# Fitting a helical minibinder to a DUF1643 domain-containing protein

A tryptophan on a helix is the most distinctive residue of this site on the target, a bacterial DUF1643 domain-containing protein. Much of the remaining site is made of loops. The binder has 87 residues and meets the target with its second and third helices.

Target sequence: MEPWLEADAVMSACGRYRYALRRRWRKGRGDLLVVGLNPSRADARFDDPTLRRCIGFAQRWGFQGLRLANLFAWRARDPAQLLRVHDPIGPDNDHWLQQLADGADLVLAAWGTKGDWLNRAESVRVQLGPWHCLGLSRQGAPLHPLYLPRERQPQLWC

Starting binder sequence: MTLEEYLERLRRLRARLRELVKRLNSEEIAKVYREIVRENREARREARRGGMSKKDYKKLIRAQNVILQELQDARERAEEEERRRAQ

In silico complex, binder last:
Amino acid sequence: MEPWLEADAVMSACGRYRYALRRRWRKGRGDLLVVGLNPSRADARFDDPTLRRCIGFAQRWGFQGLRLANLFAWRARDPAQLLRVHDPIGPDNDHWLQQLADGADLVLAAWGTKGDWLNRAESVRVQLGPWHCLGLSRQGAPLHPLYLPRERQPQLWC
Amino acid sequence: MTLEEYLERLRRLRARLRELVKRLNSEEIAKVYREIVRENREARREARRGGMSKKDYKKLIRAQNVILQELQDARERAEEEERRRAQ
């Protein structure tokens, strides 16, 4: 595994929110932004399976870096917790979404059907763009990256 | 630079890409697609620095997306042809 030129995360002071996660490597050009549902266990030093998959797509597509953000910045292993938290989005999340998107060459939606919770997917969809995705569910939601073929290409969404 | 000048650059690009993809396989088209995404982003950054209105900026995005859709369609056609030859 090639050493990272950049590996960090942006957390809230209380540690409950993760607004951004970044990885950068030597080969390629530009950054991919992936916007998922909510953060799980990955941080500045740990790569979970979803993060590893997104890095793989970014490298295969010729990018030099990955930016990871989410519709909801609240850290939870079980997404159902998002419905029980007073503010699952996070006070700085819209700011970070915009900053990360401004620096990305391609913006990829990957939040799944739960993105509709609190009308959040639509709110972010109109804030950022243009969007790509890895495919759509029957309900029209952009697919999660995990378990998709490595050869999947980004497709224009909106 | 004006919206019209950006649209003219895109028209010329679109014509060149239509001829180029005829000679490319699906993997090569995918590489071209990613380069065009990058070029499109740089053009949008330039347009914002130049003060392009929000209305015109949306028109620029729509014109850029026409080209990307055509490249995506061309890649999918090439993939299908490649699958048929492999059988």
């Amino acid at each position: 595994m090639e050493p990272w030129l950049e590996a960090d995360a942006v957390m809230s002071a209380c540690g409950r929110y993760r607004y951004a996660l970044r990885r950068r490597w030597r080969k390629g050009r530009g950054d991919l932004l992936v916007v998922g549902l909510n953060p799980s266990r990955a941080d500045a030093r740990f790569d979970d399976p979803t993060l590893r998959r997104c890095i793989g797509f970014a490298q295969r597509w010729g990018f030099q870096g990955l930016r990871l953000a989410n519709l909801f910045a609240w850290r939870a292993r079980d997404p159902a917790q998002l419905l029980r938290v007073h503010d699952p989005i996070g006070p700085d999340n819209d700011h970070w979404l915009q900053q990360l998107a401004d620096g990305a060459d391609l913006v990829l939606a990957a939040w799944g059907t739960k993105g509709d919770w609190l009308n959040r997917a639509e709110s972010v969809r109109v804030q950022l763009g243009p969007w790509h995705c890895l495919g759509l569910s029957r309900q029209g939601a952009p697919l999660h990256p995990l378990y998709l073929p490595r050869e999947r290409q980004p497709q224009l969404w909106c | 630079m004006t919206l019209e000048e950006y649209l003219e650059r895109l028209r010329r690009l679109r014509a060149r890409l239509r001829e180029l993809v005829k000679r490319l396989n699906s993997e090569e088209i995918a590489k071209v697609y990613r380069e065009i995404v990058r070029e499109n982003r740089e053009a949008r950054r330039e347009a914002r620095r130049g003060g392009m209105s929000k209305k015109d900026y949306k028109k620029l995005i729509r014109a850029q997306n026409v080209i990307l859709q055509e490249l995506q369609d061309a890649r999918e056609r090439a993939e299908e042809e490649e699958r048929r030859r492999a059988q």

All structures and binding changes here come from computer prediction, and none is measured. Each variant carries one mutation in the binder and is compared with the incumbent, the best design so far.

## R34→E

Does R34→E send predicted binding up, send it down, or leave it flat? Down, by a wide margin.

In the starting design, R34 on binder helix 2 lies against the tryptophan, target W61, and hydrogen-bonds to its backbone and to target Q153. With glutamate, the binder cannot be placed reliably. A carboxylate cannot donate hydrogen bonds as arginine does, and its charge probably sits poorly beside an aromatic ring and a backbone carbonyl.

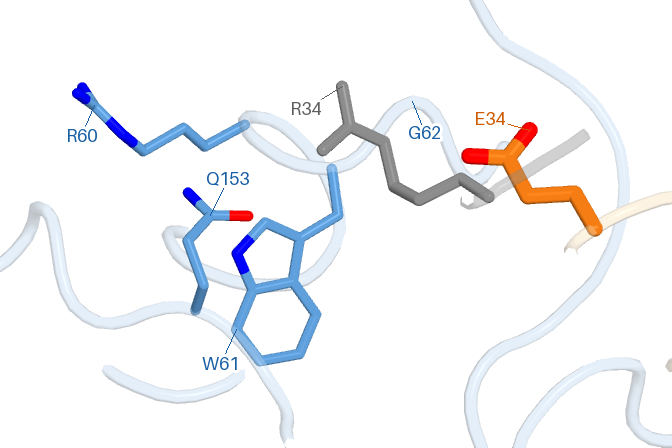
R34→E near target R60, W61, G62 and Q153, with the old side chain in gray, the new one in orange and target residues in blue. Here and below, any dashes link polar atoms that lie close in one sampled model; a bond that most other predictions lack is treated as absent in the text.

## Q72→E

Does Q72→E make this a better binder? No, it is predicted to make a much worse one.

Binder Q72, on helix 3, rests against target Q155 and hydrogen-bonds to the backbone of target L156. Glutamate has nearly the same shape, yet no dependable complex emerges. The likely cause is the loss of the amide's hydrogen-bond donor, the added charge, or both.

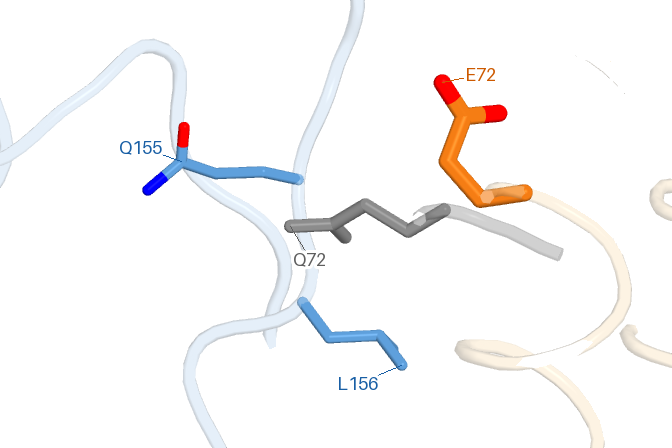
Q72→E beside target Q155 and L156.

## Q72→N

What binding outcome is expected for Q72→N, relative to the incumbent? Likely impaired, and severely.

Asparagine keeps the neutral amide but is shorter by one methylene. The binder's position again becomes uncertain, which suggests that an amide helps here only if it can reach the backbone of target L156. The starting design remains the incumbent.

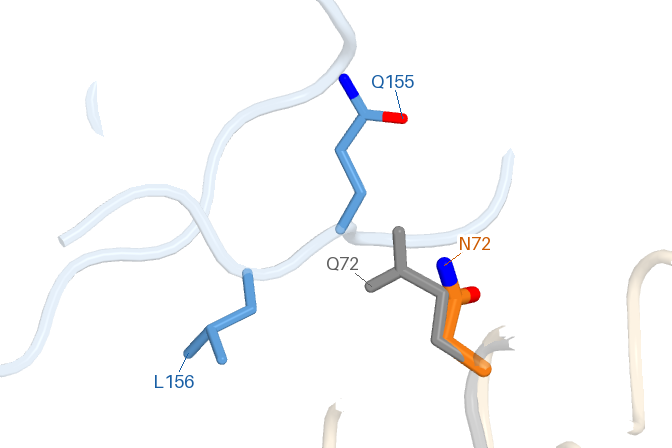
Q72→N laid onto the earlier design's pose, with target Q155 and L156.

## R34→L

Up, down, or flat: predicted binding after R34→L? Up, by a large amount.

Leucine gives up the arginine's hydrogen bonds to target W61 and Q153 but stays in contact with the tryptophan. A compact hydrophobic side chain plausibly covers this aromatic surface without the cost of pulling a charge out of water, a cost that both arginine and glutamate would pay. L34 is carried forward.

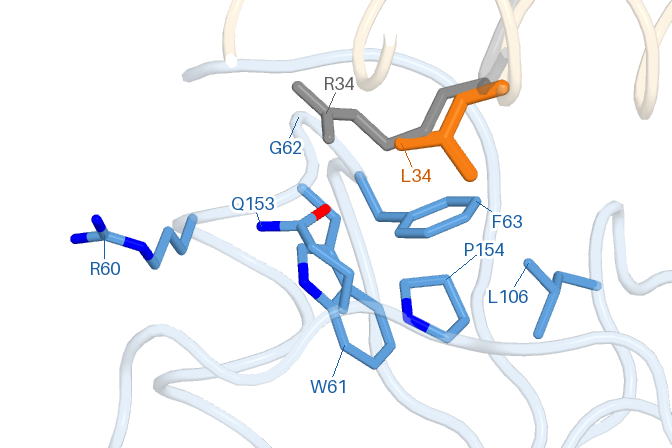
R34→L among target residues including W61, F63, L106 and Q153.

## L68→F

Can I order L68→F without worrying about losing binding? No, binding is predicted to drop sharply.

Binder L68, on helix 3, touches target L156, and phenylalanine does too, so the contacts alone do not explain the loss. The larger, flat ring may simply fit less well against the target's branched side chain.

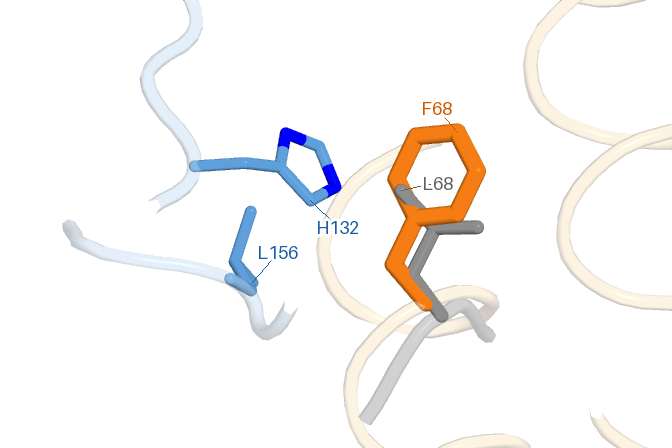
L68→F beside target H132 and L156.

## Y33→A

Is the Y33→A variant predicted to bind less or more avidly than the incumbent? Far less avidly.

Binder Y33, on helix 2, both leans on target H132 and hydrogen-bonds to it. Alanine removes the ring and hydroxyl together, leaving no convincing bound arrangement. The tyrosine appears to be an anchor, though this variant cannot tell us which of its parts matters more.

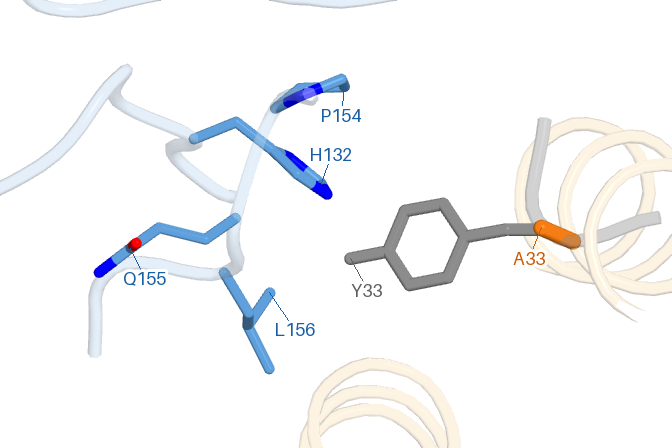
Y33→A laid onto the earlier design's pose, with target H132, P154, Q155 and L156.

## V37→Y

Which way does V37→Y move computed binding: up, down, or flat? Steeply down.

Binder V37, a turn along the helix from Y33, makes a hydrophobic contact with L106 on a target strand. With tyrosine, the binder has no trustworthy placement. A space that suits valine probably cannot take a long aromatic side chain without pushing the helix away.

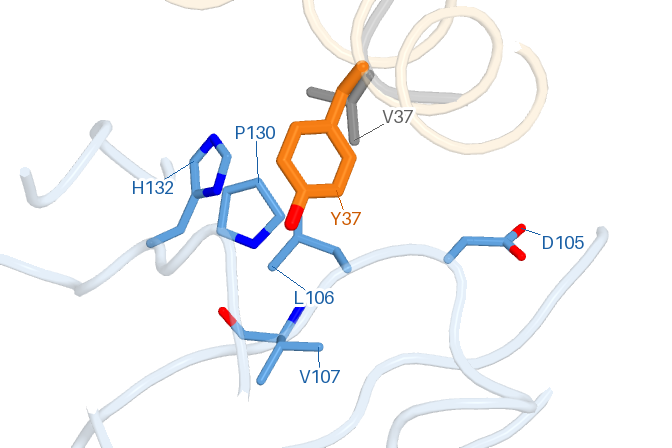
V37→Y laid onto the earlier design's pose, near target L106, P130 and H132.

## R48→K

Does R48→K make this a better binder? Yes, the prediction is that it does.

Neither arginine nor lysine at this helix 2 position keeps a consistent contact with the target, and both are positively charged. The contacts therefore offer no explanation, and the effect may be indirect. K48 joins L34 in the incumbent.

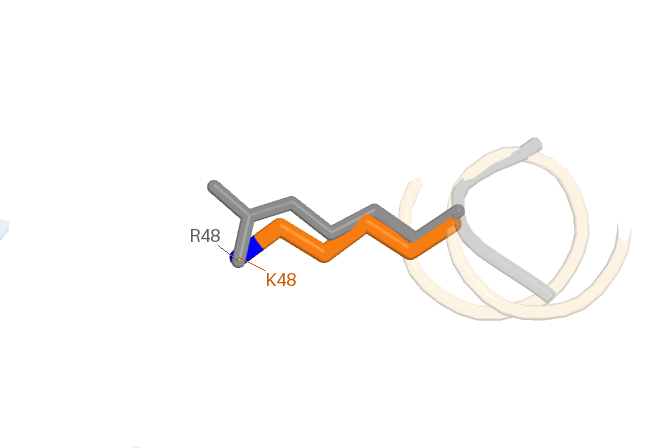
R48→K, with no target residue close enough to be drawn.

## R38→T

How is R38→T expected to leave binding, relative to the incumbent? Likely impaired.

Binder R38, on helix 2, lies against target D105 and forms a salt bridge with it. It also hydrogen-bonds to the backbone of target R29, despite their like charges. Threonine only grazes these residues. Binder R41 picks up contacts with target G103, but neither these nor the relief from repulsion seem to repay the loss of arginine's reach.

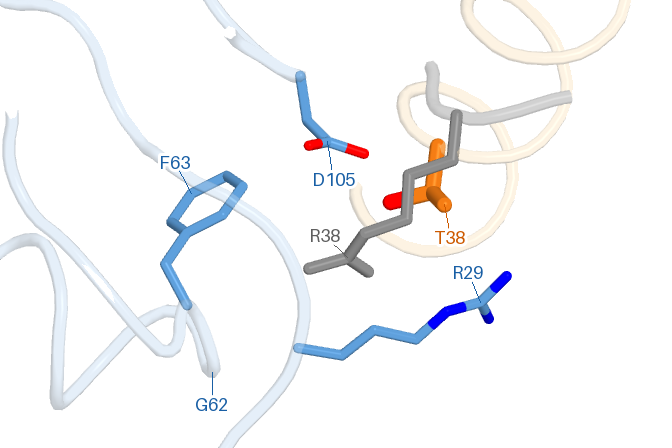
R38→T with target R29, G62, F63 and D105.

## Q72→L

Up, down, or flat: modelled binding after Q72→L? Down, a long way.

Leucine touches target L156 but cannot hydrogen-bond to its backbone, and the contact with target Q155 disappears. Together with the glutamate and asparagine variants, this suggests that the position needs both glutamine's length and its hydrogen-bond donor.

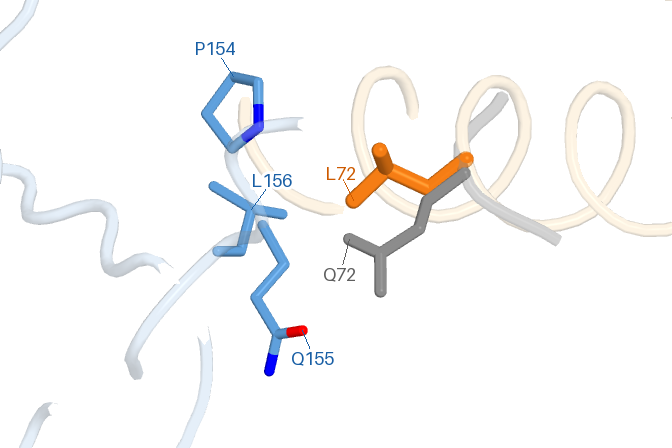
Q72→L beside target P154, Q155 and L156.

## R38→S

Can I order R38→S and expect to keep binding? No, predicted binding falls.

Serine just brushes target D105, losing the salt bridge and the hydrogen bond to the backbone of target R29. Elsewhere, binder A30 now meets target Q153 and binder R41 bonds to the backbone of target G103. As with threonine, a short polar side chain seems unable to span the gap, and new contacts elsewhere do not compensate.

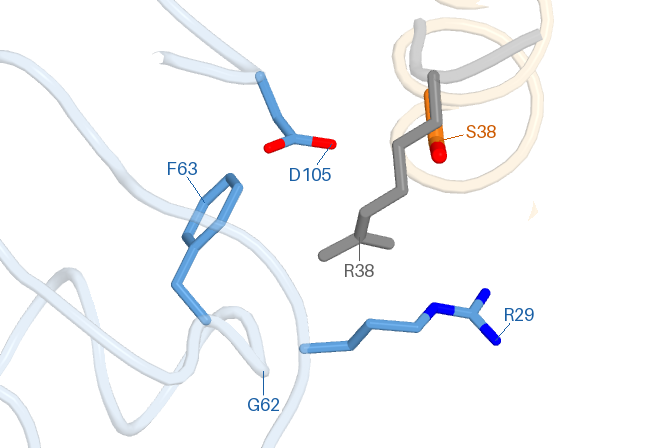
R38→S with target R29, G62, F63 and D105.

## R41→A

Should we expect the R41→A variant to bind less or more avidly than the incumbent? More avidly.

Binder R41, on helix 2, looks well engaged: it hydrogen-bonds to the backbones of target D102 and A104 and forms a salt bridge with target D105. Alanine merely sits against that aspartate.

The neighbours change too. Binder L34 now reaches target F63, while binder R38 trades its salt bridge with target D105 for hydrogen bonds to the backbones of target W61 and G62. A small residue may let the helix settle into a better fit. A41 is carried forward with L34 and K48.

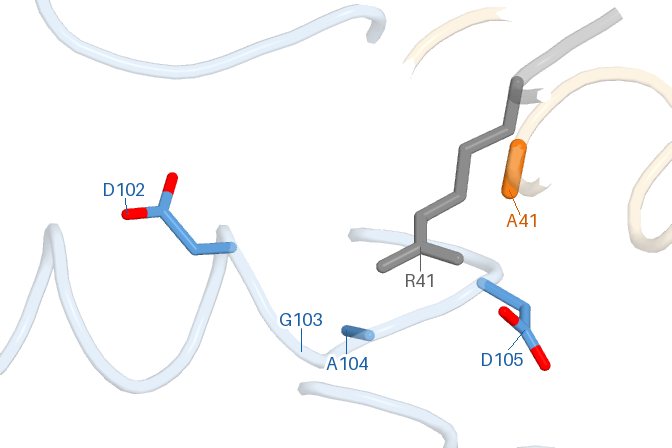
R41→A beside target D102, G103, A104 and D105.

## A41→H

Is predicted binding up, down, or flat with A41→H? Down.

Histidine keeps the contact with target D105, touches target A104 and hydrogen-bonds to its backbone. However, binder R38 leaves target F63, and binder R45 loses its hydrogen bond to target A104 and its salt bridge with target D105. Like arginine here, histidine appears to make its contacts at its neighbours' expense.

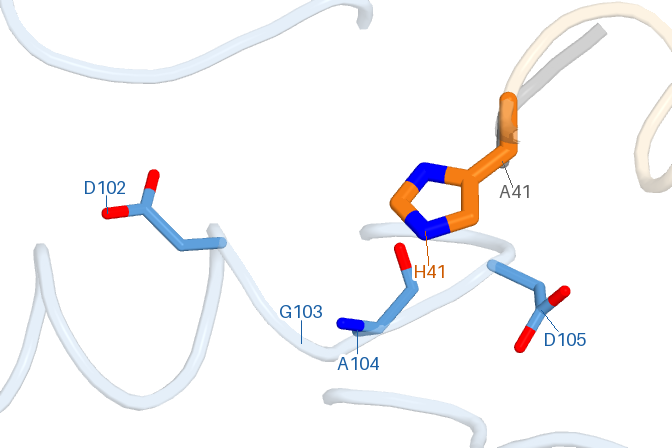
A41→H beside target D102, G103, A104 and D105.

## Q64→M

Does Q64→M make this a better binder? No, predicted binding is about the same.

Neither side chain at this helix 3 position engages the target consistently. Binder R38 loses its hydrogen bonds to the backbones of target R29 and G62 at no evident cost, so those particular bonds may be dispensable. The incumbent keeps Q64.

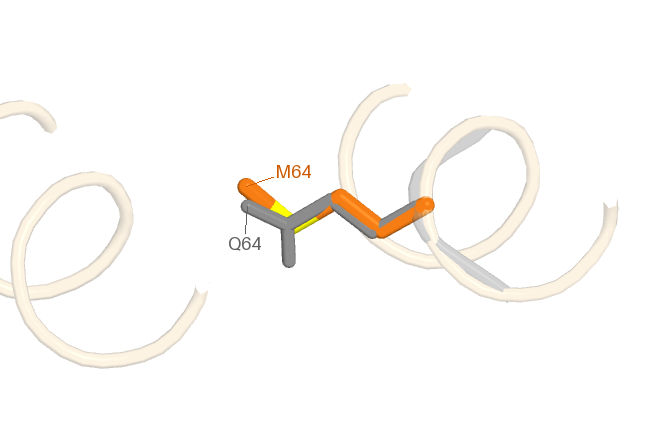
Q64→M, with no target residue near enough to show.

## R45→P

What is the expected binding outcome of R45→P against the incumbent? Likely impaired.

Binder R45 hydrogen-bonds to the backbone of target A104 and pairs with the charge of target D105. Proline makes no lasting contact and, lacking a backbone NH, may also distort helix 2. Binder R38 loses the same bonds as it did with Q64→M, so the changes at position 45 are the likelier cause.

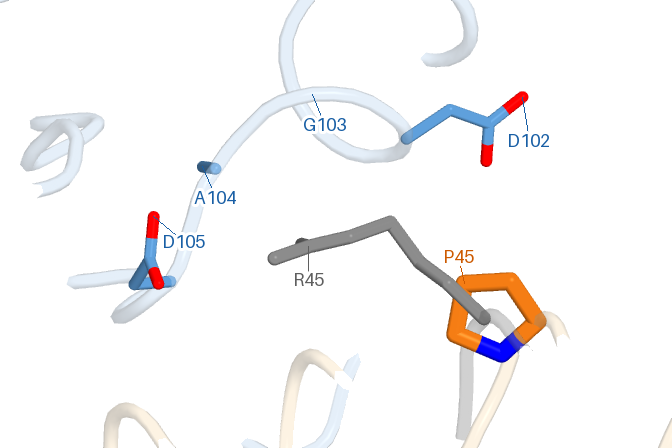
R45→P near target D102, G103, A104 and D105.

## N65→D

Up, down, or flat: computed binding after N65→D? Essentially flat.

Binder N65, on helix 3, rests on target L156, and the similarly shaped aspartate does likewise. This contact seems to tolerate a negative charge. Binder R38 again loses its bonds to target R29 and G62 without apparent penalty. The mutation is not carried forward.

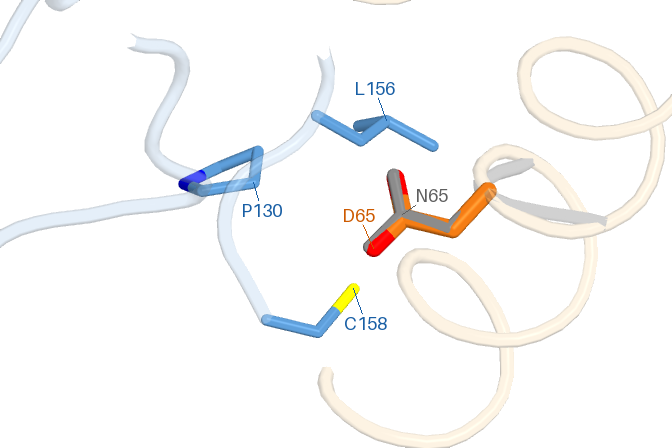
N65→D with target P130, L156 and C158.

## R75→D

Can I order R75→D without worrying about losing binding? Yes, binding is expected to hold steady.

Binder R75, on helix 3, lies against target Q153, while the shorter aspartate has no regular partner on the target. Losing the contact and reversing the charge change little, which suggests a minor role for this position. The incumbent stays.

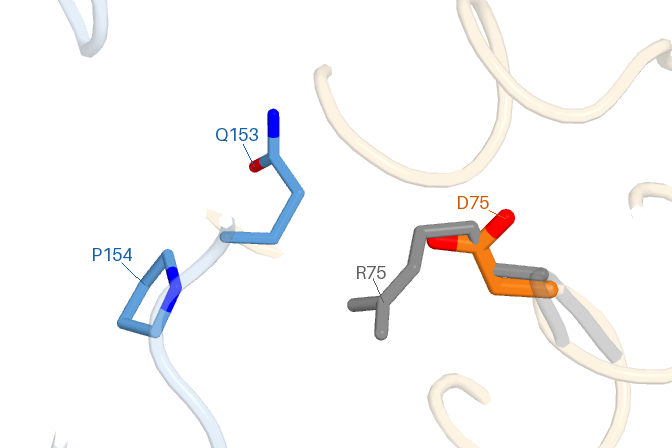
R75→D near target Q153 and P154.

## R34→L/R41→A/R48→K

The best design overall carries R34→L/R41→A/R48→K. It is predicted to bind far better than the start, and its interface is modelled with confidence.

Final binder sequence: MTLEEYLERLRRLRARLRELVKRLNSEEIAKVYLEIVRENAEARREAKRGGMSKKDYKKLIRAQNVILQELQDARERAEEEERRRAQ

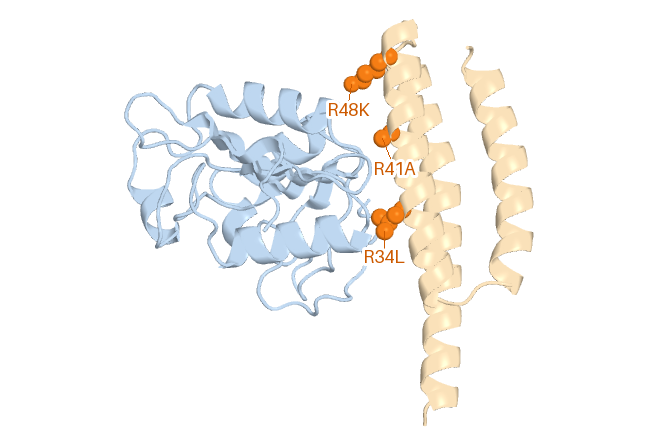
The whole final complex, with the target in pale blue, the binder in pale orange and the side chains that differ from the start as orange spheres.

## What this target wants from a binder

On binder helix 2, the predictions favor tyrosine at 33 against target H132, leucine at 34 against target W61 and F63, and a compact valine at 37 against target L106. They favor long arginines at 38 and 45, which reach the target's backbone and D105, with a small alanine between them at 41. Lysine is preferred to arginine at 48, for reasons the contacts do not reveal.

On binder helix 3, they favor leucine at 68 against target L156 and glutamine at 72 to hydrogen-bond to that residue's backbone. Positions 64, 65 and 75 each tolerate the one substitution tried.

The predictions argue against charge at 34, aromatic bulk at 37 or 68, large side chains at 41, short ones at 33 or 38, proline at 45, and any change to the length or amide of glutamine at 72.